# Swapping side chains in a minibinder against a DUF222 protein

The target is a DUF222 domain-containing protein from Micrococcaceae.

Target sequence: MGAPPVFDVSALNTARRAASRIRAEWLMHINEGTLTPSDLMKEAARPEARPLLKLSLRQILLSQQGWGRKRADAVIAHIAGVIGGKIDPRHLTVGWLLDPRAGGRRFAAWLDAFQPKTGPLWPGFPYVRSSDV

Starting binder sequence: QEEEEDDLERRFILVKIELLTALFDKPPSTNDPEARRRMTRILNKVVELFEKIIKDPKAIPEAIKELEKLLEEV

Predicted starting complex, target first:
């Protein structure tokens, strides 16, 4: 039995670096204010933008000017509270947010996190139960 | 055929993003229960349509049309 197959490791590393570059470029544009998190979410829905799916929501929030840990963590905490259950913040990625199996609840919770909160959430928002999402 | 299904699924996601974003651009006042009920109804419909296409991917084209119709109301 010879050594493991030597497939093109350089090509795999090149692909990983290209994916990381795409993510870094988007975070830089968000920091500069030339693109918004909403622009990122729309782009991430397209097939050619799969590298964006690995960005965490926290990374995106923190990239924005005027956003520190407190403000970003408040958004994350709001989303976790709306969705319920035990949610690991490290798993709150763009891919998690846009997951087609979630029925839009995750994205609605994200959008709601930016609304002024002057009272309790109204009944049913955004909690129509789906079978075991 | 798999590429066509992936394309339809992504189109559904994009229309969903556009609809939800439009809804939250004009959030209902806490003192306007009618507007809050309308928003809840639309959100529930989005969830209902998505649960439907998970069970039956052939429903995706019609679900897209229903979302686009809702988007026109917003």
């Amino acid at each position: 039995m010879g050594a493991p197959p030597v497939f093109d490791v350089s090509a795999l590393n090149t692909a990983r670096r290209a994916a990381s570059r795409i993510r870094a470029e988007w975070l830089m544009h968000i920091n500069e204010g030339t693109l918004t998190p909403s622009d990122l979410m729309k782009e991430a829905a397209r097939p050619e933008a799969r590298p964006l799916l690995k960005l965490s929501l926290r990374q995106i929030l923190l990239s924005q000017q005027g956003w520190g840990r407190k403000r970003a963590d408040a958004v994350i905490a709001h989303i976790a509270g709306v969705i319920g259950g035990k949610i690991d913040p490290r798993h709150l990625t763009v891919g998690w947010l846009l997951d087609p199996r979630a029925g839009g609840r995750r994205f609605a919770a994200w959008l709601d996190a930016f609304q002024p909160k002057t009272g309790p959430l109204w009944p049913g928002f955004p909690y129509v139960r789906s079978s075991d999402v | 055929q798999e590429e066509e299904e992936d394309d339809l699924e992504r189109r559904f996601i994009l229309v969903k993003i556009e609809l939800l974003t439009a809804l939250f651009d004009k959030p209902p006042s806490t003192n306007d229960p009618e507007a809050r009920r309308r928003m809840t109804r639309i959100l529930n419909k989005v969830v209902e349509l998505f649960e439907k296409i998970i069970k039956d991917p052939k429903a995706i084209p019609e679900a897209i049309k229903e979302l686009e119709k809702l988007l026109e109301e917003v």

All structures and binding effects here are computed, not measured.

## F24D

Would dropping F24D from the panel mean missing a better binder? No, predicted binding declines. In the binder's first helix, Phe24 rests against target Ala108, Leu111, Asp112, Gln115 and Phe125. With aspartate there, the binder cannot be reliably placed on the target. A short acid probably suits neither this partly nonpolar patch nor the negative charge of target Asp112. The starting design remains the reference, the best design so far, on which each mutant is built.

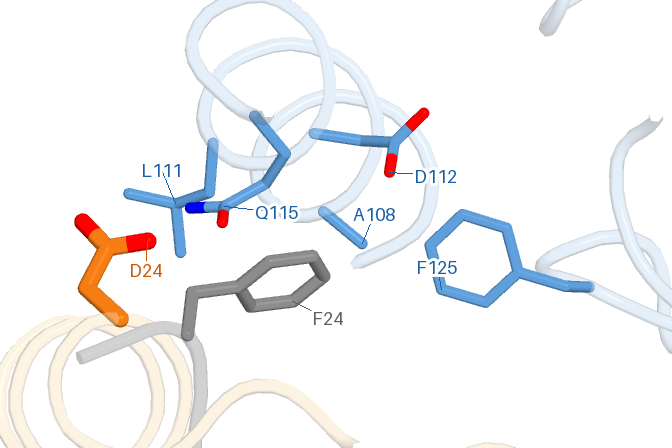
F24D overlaid on the reference pose, with the old side chain gray, the new one orange, and target Ala108, Leu111, Asp112, Gln115 and Phe125 blue. Each close-up shows one of several predicted models, with close polar atoms joined by dashes; the description keeps to bonds found in a majority of the models.

## T21E

Is binding preserved, improved or reduced following T21E? Improved, by prediction. Binder Thr21, in the first helix, only grazes the target. The longer glutamate hydrogen-bonds to target Ser38, forms a salt bridge with Lys42 and lies against Leu111. Its reach and complementary charge likely explain the gain. This mutant becomes the reference.

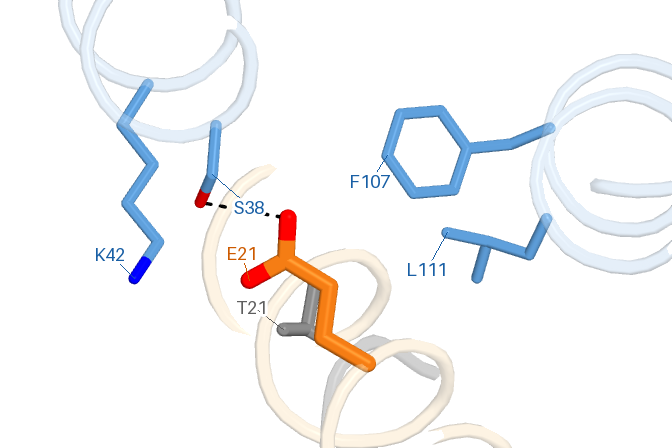
T21E beside target Ser38, Lys42, Phe107 and Leu111.

## V47F

What happens to binding in the V47F mutant? It is predicted to rise. In the binder's second helix, Val47 hardly reaches target Gly103 and Arg105, whereas phenylalanine settles against Gly104 and Arg105. Glycine leaves the backbone accessible, which plausibly gives a broad ring somewhere to lie. V47F is carried forward.

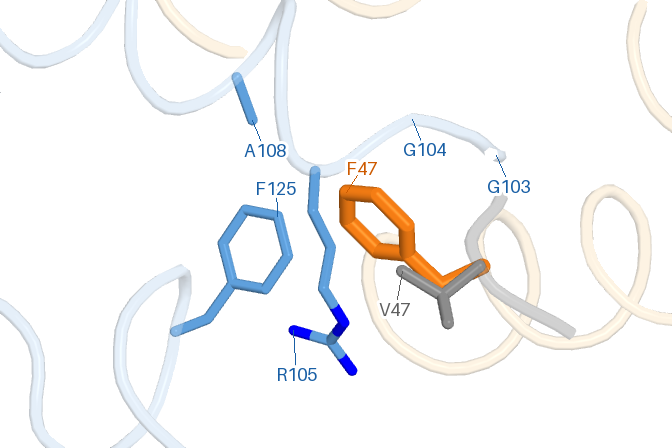
V47F with target Gly103, Gly104, Arg105, Ala108 and Phe125.

## L20N

What happens to binding when the binder carries L20N? It deteriorates in the model. Leu20, in the binder's first helix, touches target Gly104 and Phe107, and asparagine keeps only Phe107. Binder Phe24 also loses its backbone hydrogen bond to target Gln115, though other contacts appear. A polar amide is probably a poor partner for the target's aromatic ring, and the reference keeps leucine.

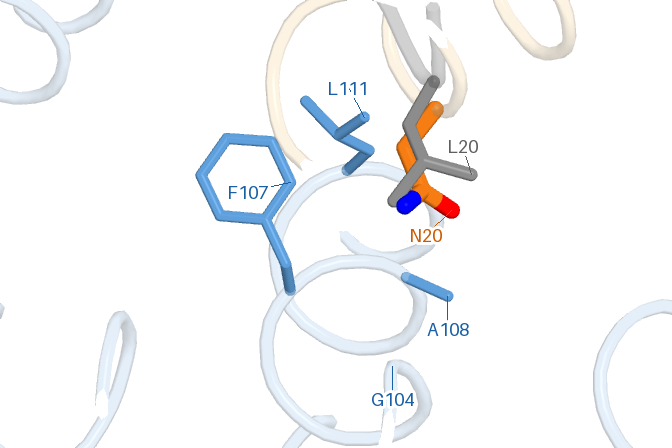
L20N near target Gly104, Phe107, Ala108 and Leu111.

## R41Y

Quick check on R41Y: gain, loss or wash? A predicted wash. Neither arginine nor tyrosine at this position in the binder's second helix makes lasting contact with the target, which may be why the swap matters so little. The reference is unchanged.

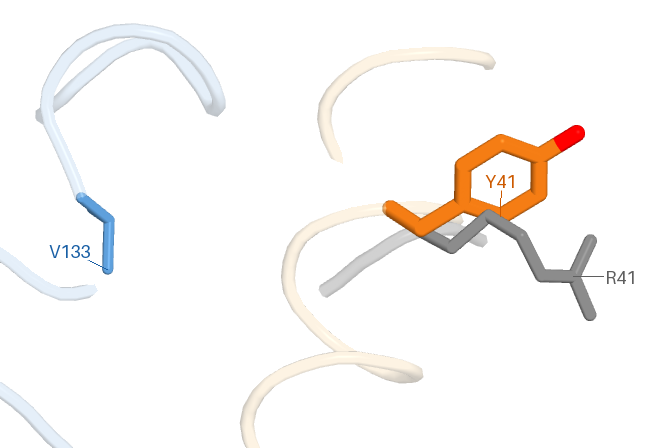
R41Y with target Val133.

## E21K/F24D

Does E21K/F24D belong on the panel, or can it go? It can go, as predicted binding falls sharply. In the reference, binder Glu21 bonds with target Ser38 and Lys42, while binder Phe24 covers the patch around target Leu111 and Asp112. The mutant has no dependable pose. Both swaps would bring like charges together, a plausible cause. F24D alone was tested on an earlier reference, so the share due to E21K is uncertain.

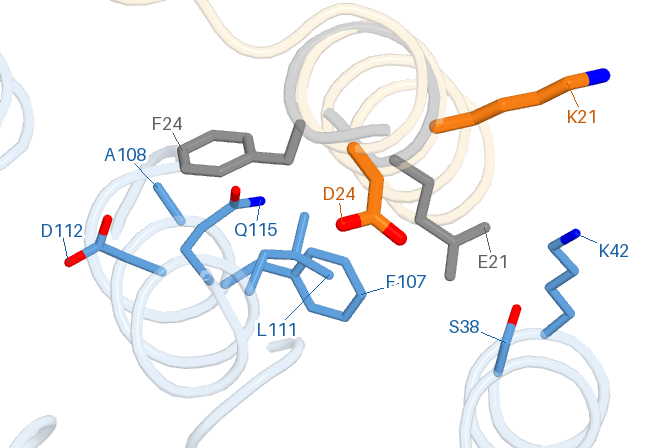
E21K/F24D overlaid on the reference pose, with target Ser38, Lys42, Leu111, Asp112 and Gln115.

## L23K

Does L23K preserve, improve or reduce binding? It greatly reduces predicted binding and is set aside. Neither Leu23, in the binder's first helix, nor its replacement steadily touches the target, so the contacts do not explain this. One possibility is that leucine supports the binder's own fold in a way that charged lysine cannot.

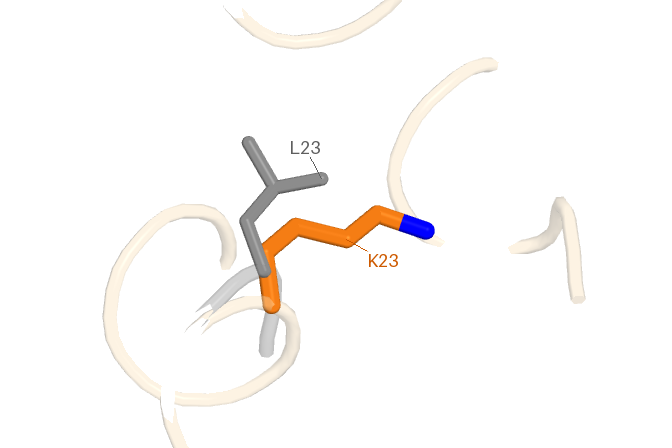
L23K, with no target residue near enough to draw.

## F24H

What happens to binding in the F24H mutant? It is expected to stay put. Histidine keeps the phenylalanine's packing against target Leu111, Gln115 and Phe125, while giving up Ala108, Asp112 and the hydrogen bond to Gln115. Taken with F24D, this suggests that the site accepts a flat ring even when it is somewhat polar. The reference retains Phe24.

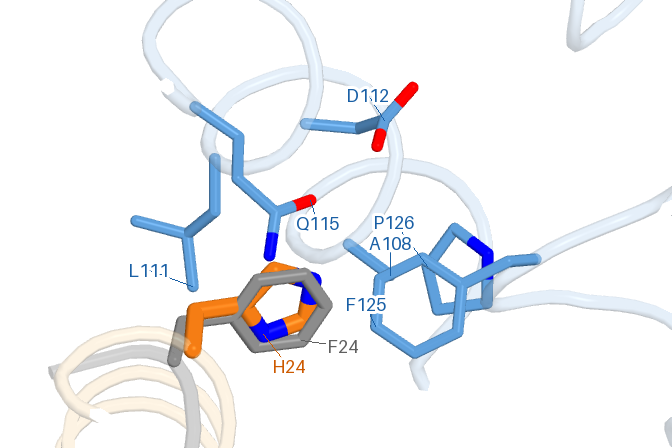
F24H among target Ala108, Leu111, Asp112, Gln115 and Phe125.

## R36Y/T40W

How does binding respond when the binder carries R36Y/T40W? It is predicted to deteriorate. In the binder's second helix, Tyr36 touches target Trp122 just as Arg36 does. Binder Thr40 only brushes target Ser130 and Val133, while its tryptophan replacement leans on Pro123 and Gly124. The added packing does not explain a loss, and neither swap can be singled out. Both are left behind.

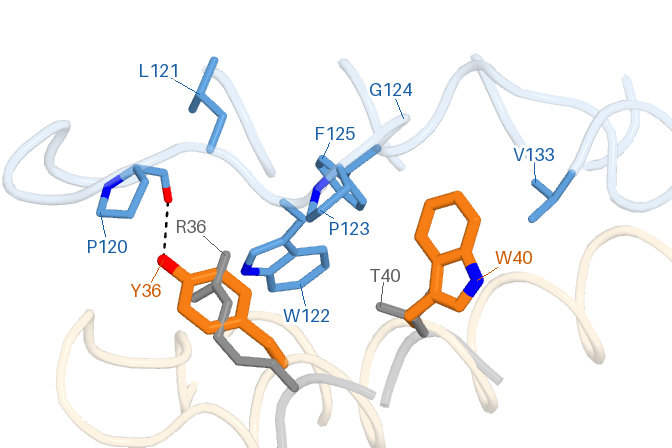
R36Y/T40W along target Leu121, Trp122, Pro123, Gly124 and Val133.

## F50Y

Is F50Y a gain, a loss or a wash? A computed gain. Phe50, in the binder's second helix, lies over target Gly103 and Gly104, and tyrosine keeps both while adding Pro100. A ring with a polar tip may suit this loop, although no hydrogen bond from the hydroxyl appears. F50Y joins the reference.

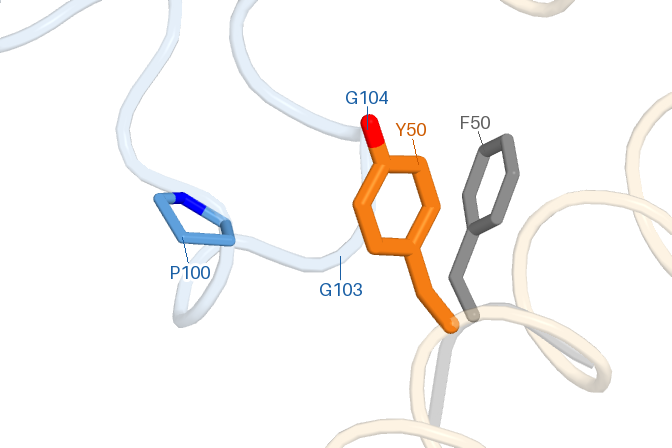
F50Y against target Pro100, Gly103 and Gly104.

## I17V

Would leaving I17V off the panel mean missing a better binder? No, modelled binding declines. Ile17, in the binder's first helix, reaches target Met41, Lys42 and Phe107. Valine, one carbon smaller, reaches only Phe107. The extra carbon seems to let the side chain span two target helices, so isoleucine stays.

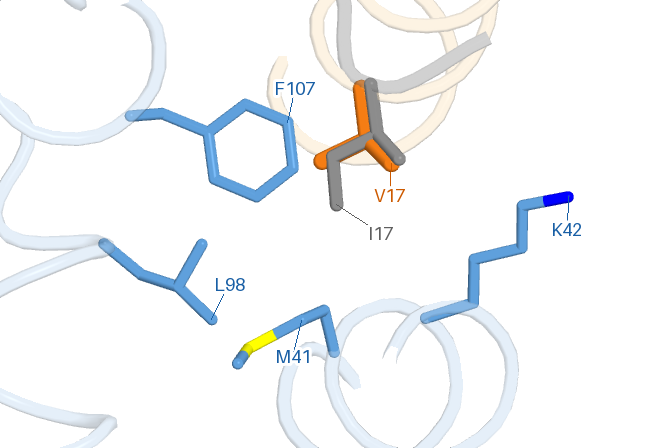
I17V with target Met41, Lys42, Leu98 and Phe107.

## F47I

Is binding preserved, improved or reduced following F47I? Reduced, in the model. Binder Phe47 now spans target Gly104, Arg105 and Ala108, but isoleucine holds only Arg105. Like the original valine, a branched side chain apparently covers too little of this surface. The reference keeps Phe47.

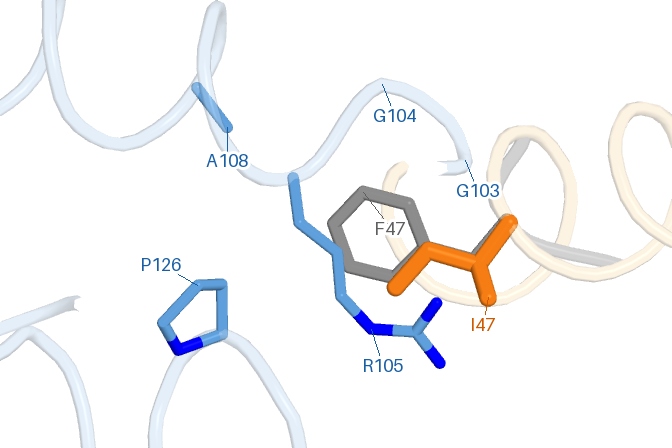
F47I beside target Gly103, Gly104, Arg105, Ala108 and Pro126.

## Y50M

What happens to binding in the Y50M mutant? It is predicted to hold level. Binder Tyr50 touches target Pro100, Gly103 and Gly104, and methionine touches just Gly103. The contacts do not explain the tie, which cautions against crediting tyrosine's earlier gain to target Pro100 alone. Tyrosine stays in the reference.

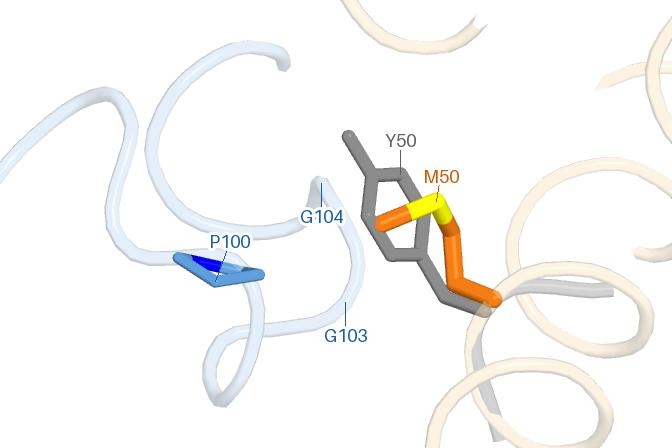
Y50M near target Pro100, Gly103 and Gly104.

## E21I

What happens to binding when the binder carries E21I? It is expected to weaken. Isoleucine nestles against target Lys42, Phe107 and Leu111, but cannot reproduce glutamate's hydrogen bond to Ser38 or its salt bridge with Lys42. Binder Ile17 also loses target Met41 and Lys42. As with T21E, polar pairing seems to matter here, and glutamate is retained.

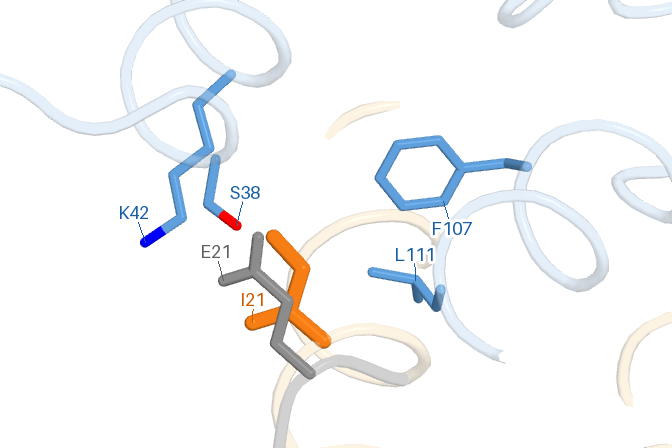
E21I among target Ser38, Lys42, Phe107 and Leu111.

## L43F

Quick check on L43F: gain, loss or wash? A predicted loss. Leu43, in the binder's second helix, sits against target Trp122. Phenylalanine keeps that contact and adds target Ala108, but binder Phe24, Pro27 and Phe47 each lose a partner. The larger ring may disturb its neighbours' fit. The reference stands.

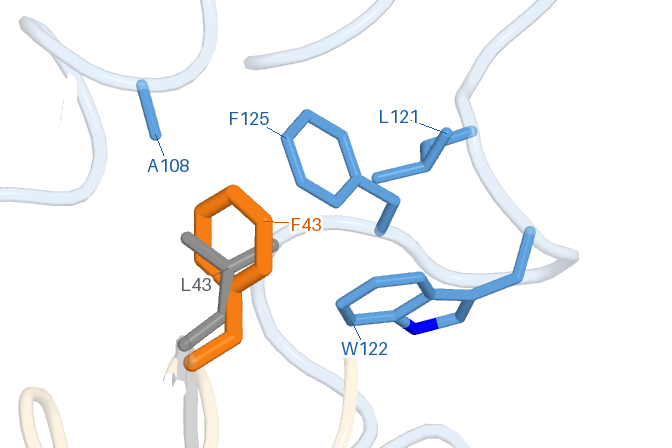
L43F with target Ala108, Leu121, Trp122 and Phe125.

## L43Q

Should the panel keep L43Q or drop it? Drop it, since computed binding declines steeply. Where leucine packs against target Trp122, glutamine merely skims Trp122 and Phe125. Binder Thr40 loses target Trp122 too, and binder Phe47 loses target Gly104 and Ala108. Together with L43F, this suggests a need for a nonpolar side chain of moderate size.

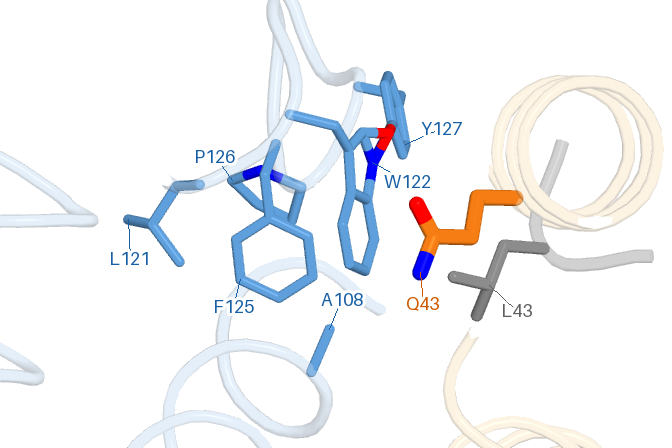
L43Q beside target Ala108, Leu121, Trp122 and Phe125.

## L20M/I54N

Does L20M/I54N leave binding preserved, improved or reduced? Improved, by prediction. Binder Met20 keeps leucine's contact with target Phe107 and adds Ala108. In the binder's second helix, Asn54 trades isoleucine's packing against target Arg101 for a hydrogen bond to the backbone of target Pro100. Flexible nonpolar packing and a polar link to the loop could each help, but neither swap is tested alone. Both enter the reference.

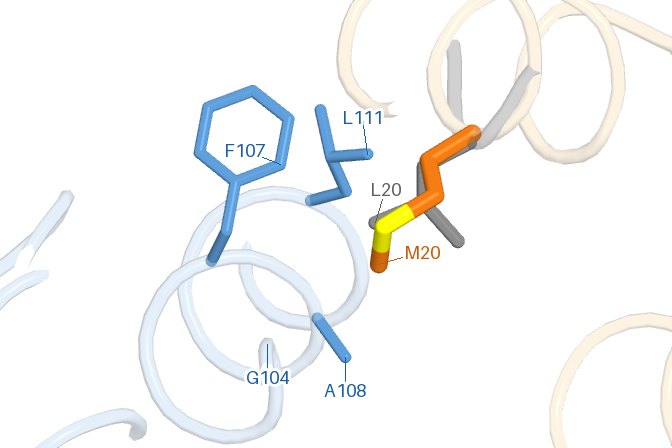
L20M with target Gly104, Phe107, Ala108 and Leu111.

## Y50E

What happens to binding in the Y50E mutant? It is predicted to go down. Like tyrosine, glutamate touches target Pro100 and Gly103, and it replaces packing against Gly104 with a hydrogen bond to that residue's backbone. Since uncharged methionine is tolerated, the cost of partly burying a charge may outweigh the new bond. The reference keeps Tyr50.

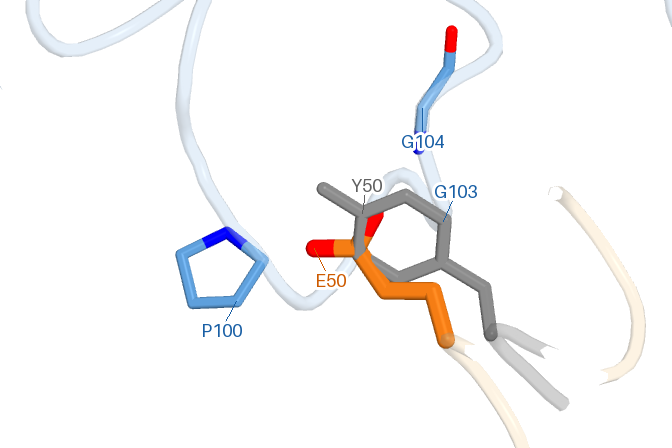
Y50E against target Pro100, Gly103 and Gly104.

## F47L

How does binding fare when the binder carries F47L? It deteriorates severely in the model. Binder Phe47 contacts target Gly104, Arg105, Ala108 and Trp122, whereas leucine keeps only Arg105. Valine and isoleucine also fall short, so the ring's breadth probably matters beyond its being nonpolar. The swap is not kept.

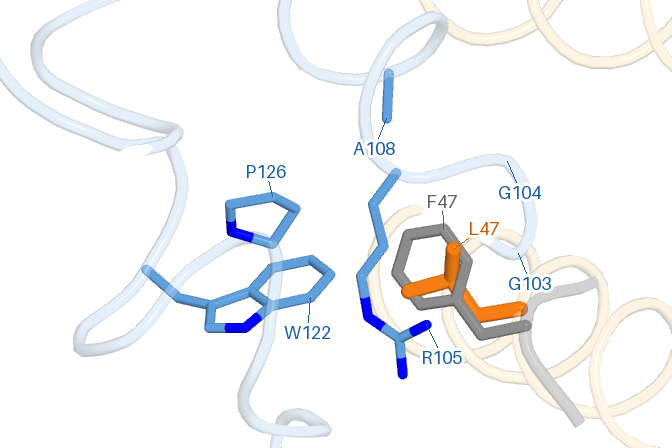
F47L among target Gly104, Arg105, Ala108 and Trp122.

## T21E/V47F/F50Y/L20M/I54N

The best design overall carries these five swaps. It is predicted to bind far better than the starting design, and its interface is modelled with confidence.

Final binder sequence: QEEEEDDLERRFILVKIELMEALFDKPPSTNDPEARRRMTRILNKVFELYEKINKDPKAIPEAIKELEKLLEEV

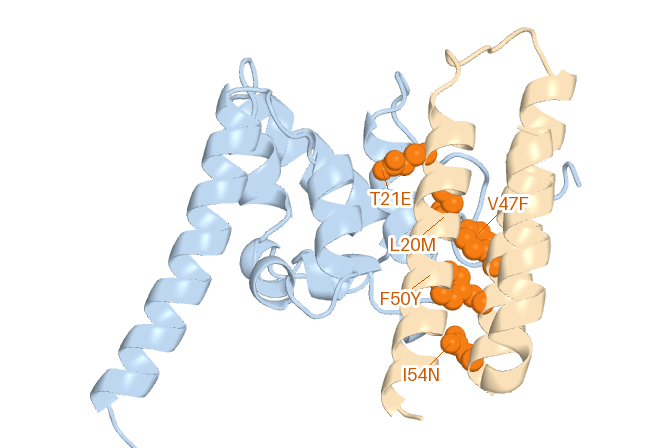
The final complex, with the target pale blue, the binder pale orange and the side chains that differ from the start as orange spheres.

## What this target wants from a binder

On the binder's first helix, the predictions favor nonpolar side chains around target Phe107: isoleucine at 17, and leucine or methionine at 20. They favor a ring at 24, phenylalanine or histidine, against target Leu111 and Gln115. Glutamate is preferred at 21, where it hydrogen-bonds to target Ser38. An acid also pairs with target Lys42, a role held by binder Glu21 in earlier models and by binder Glu18 in the final one.

On the second helix, they favor leucine at 43 against target Trp122, and phenylalanine at 47 across target Gly104, Arg105, Ala108 and Trp122. Position 50 does best with tyrosine or methionine. Asparagine at 54 reaches the backbone of target Pro100, though it is supported only in combination with binder Met20.

The predictions argue against acids at binder positions 24 and 50, polar amides at 20 and 43, smaller side chains at 17 and 47, and isoleucine at 21. They also disfavor added aromatic bulk at 43, or at 36 and 40 together, and lysine in place of binder Leu23, even though that residue makes no steady contact with the target.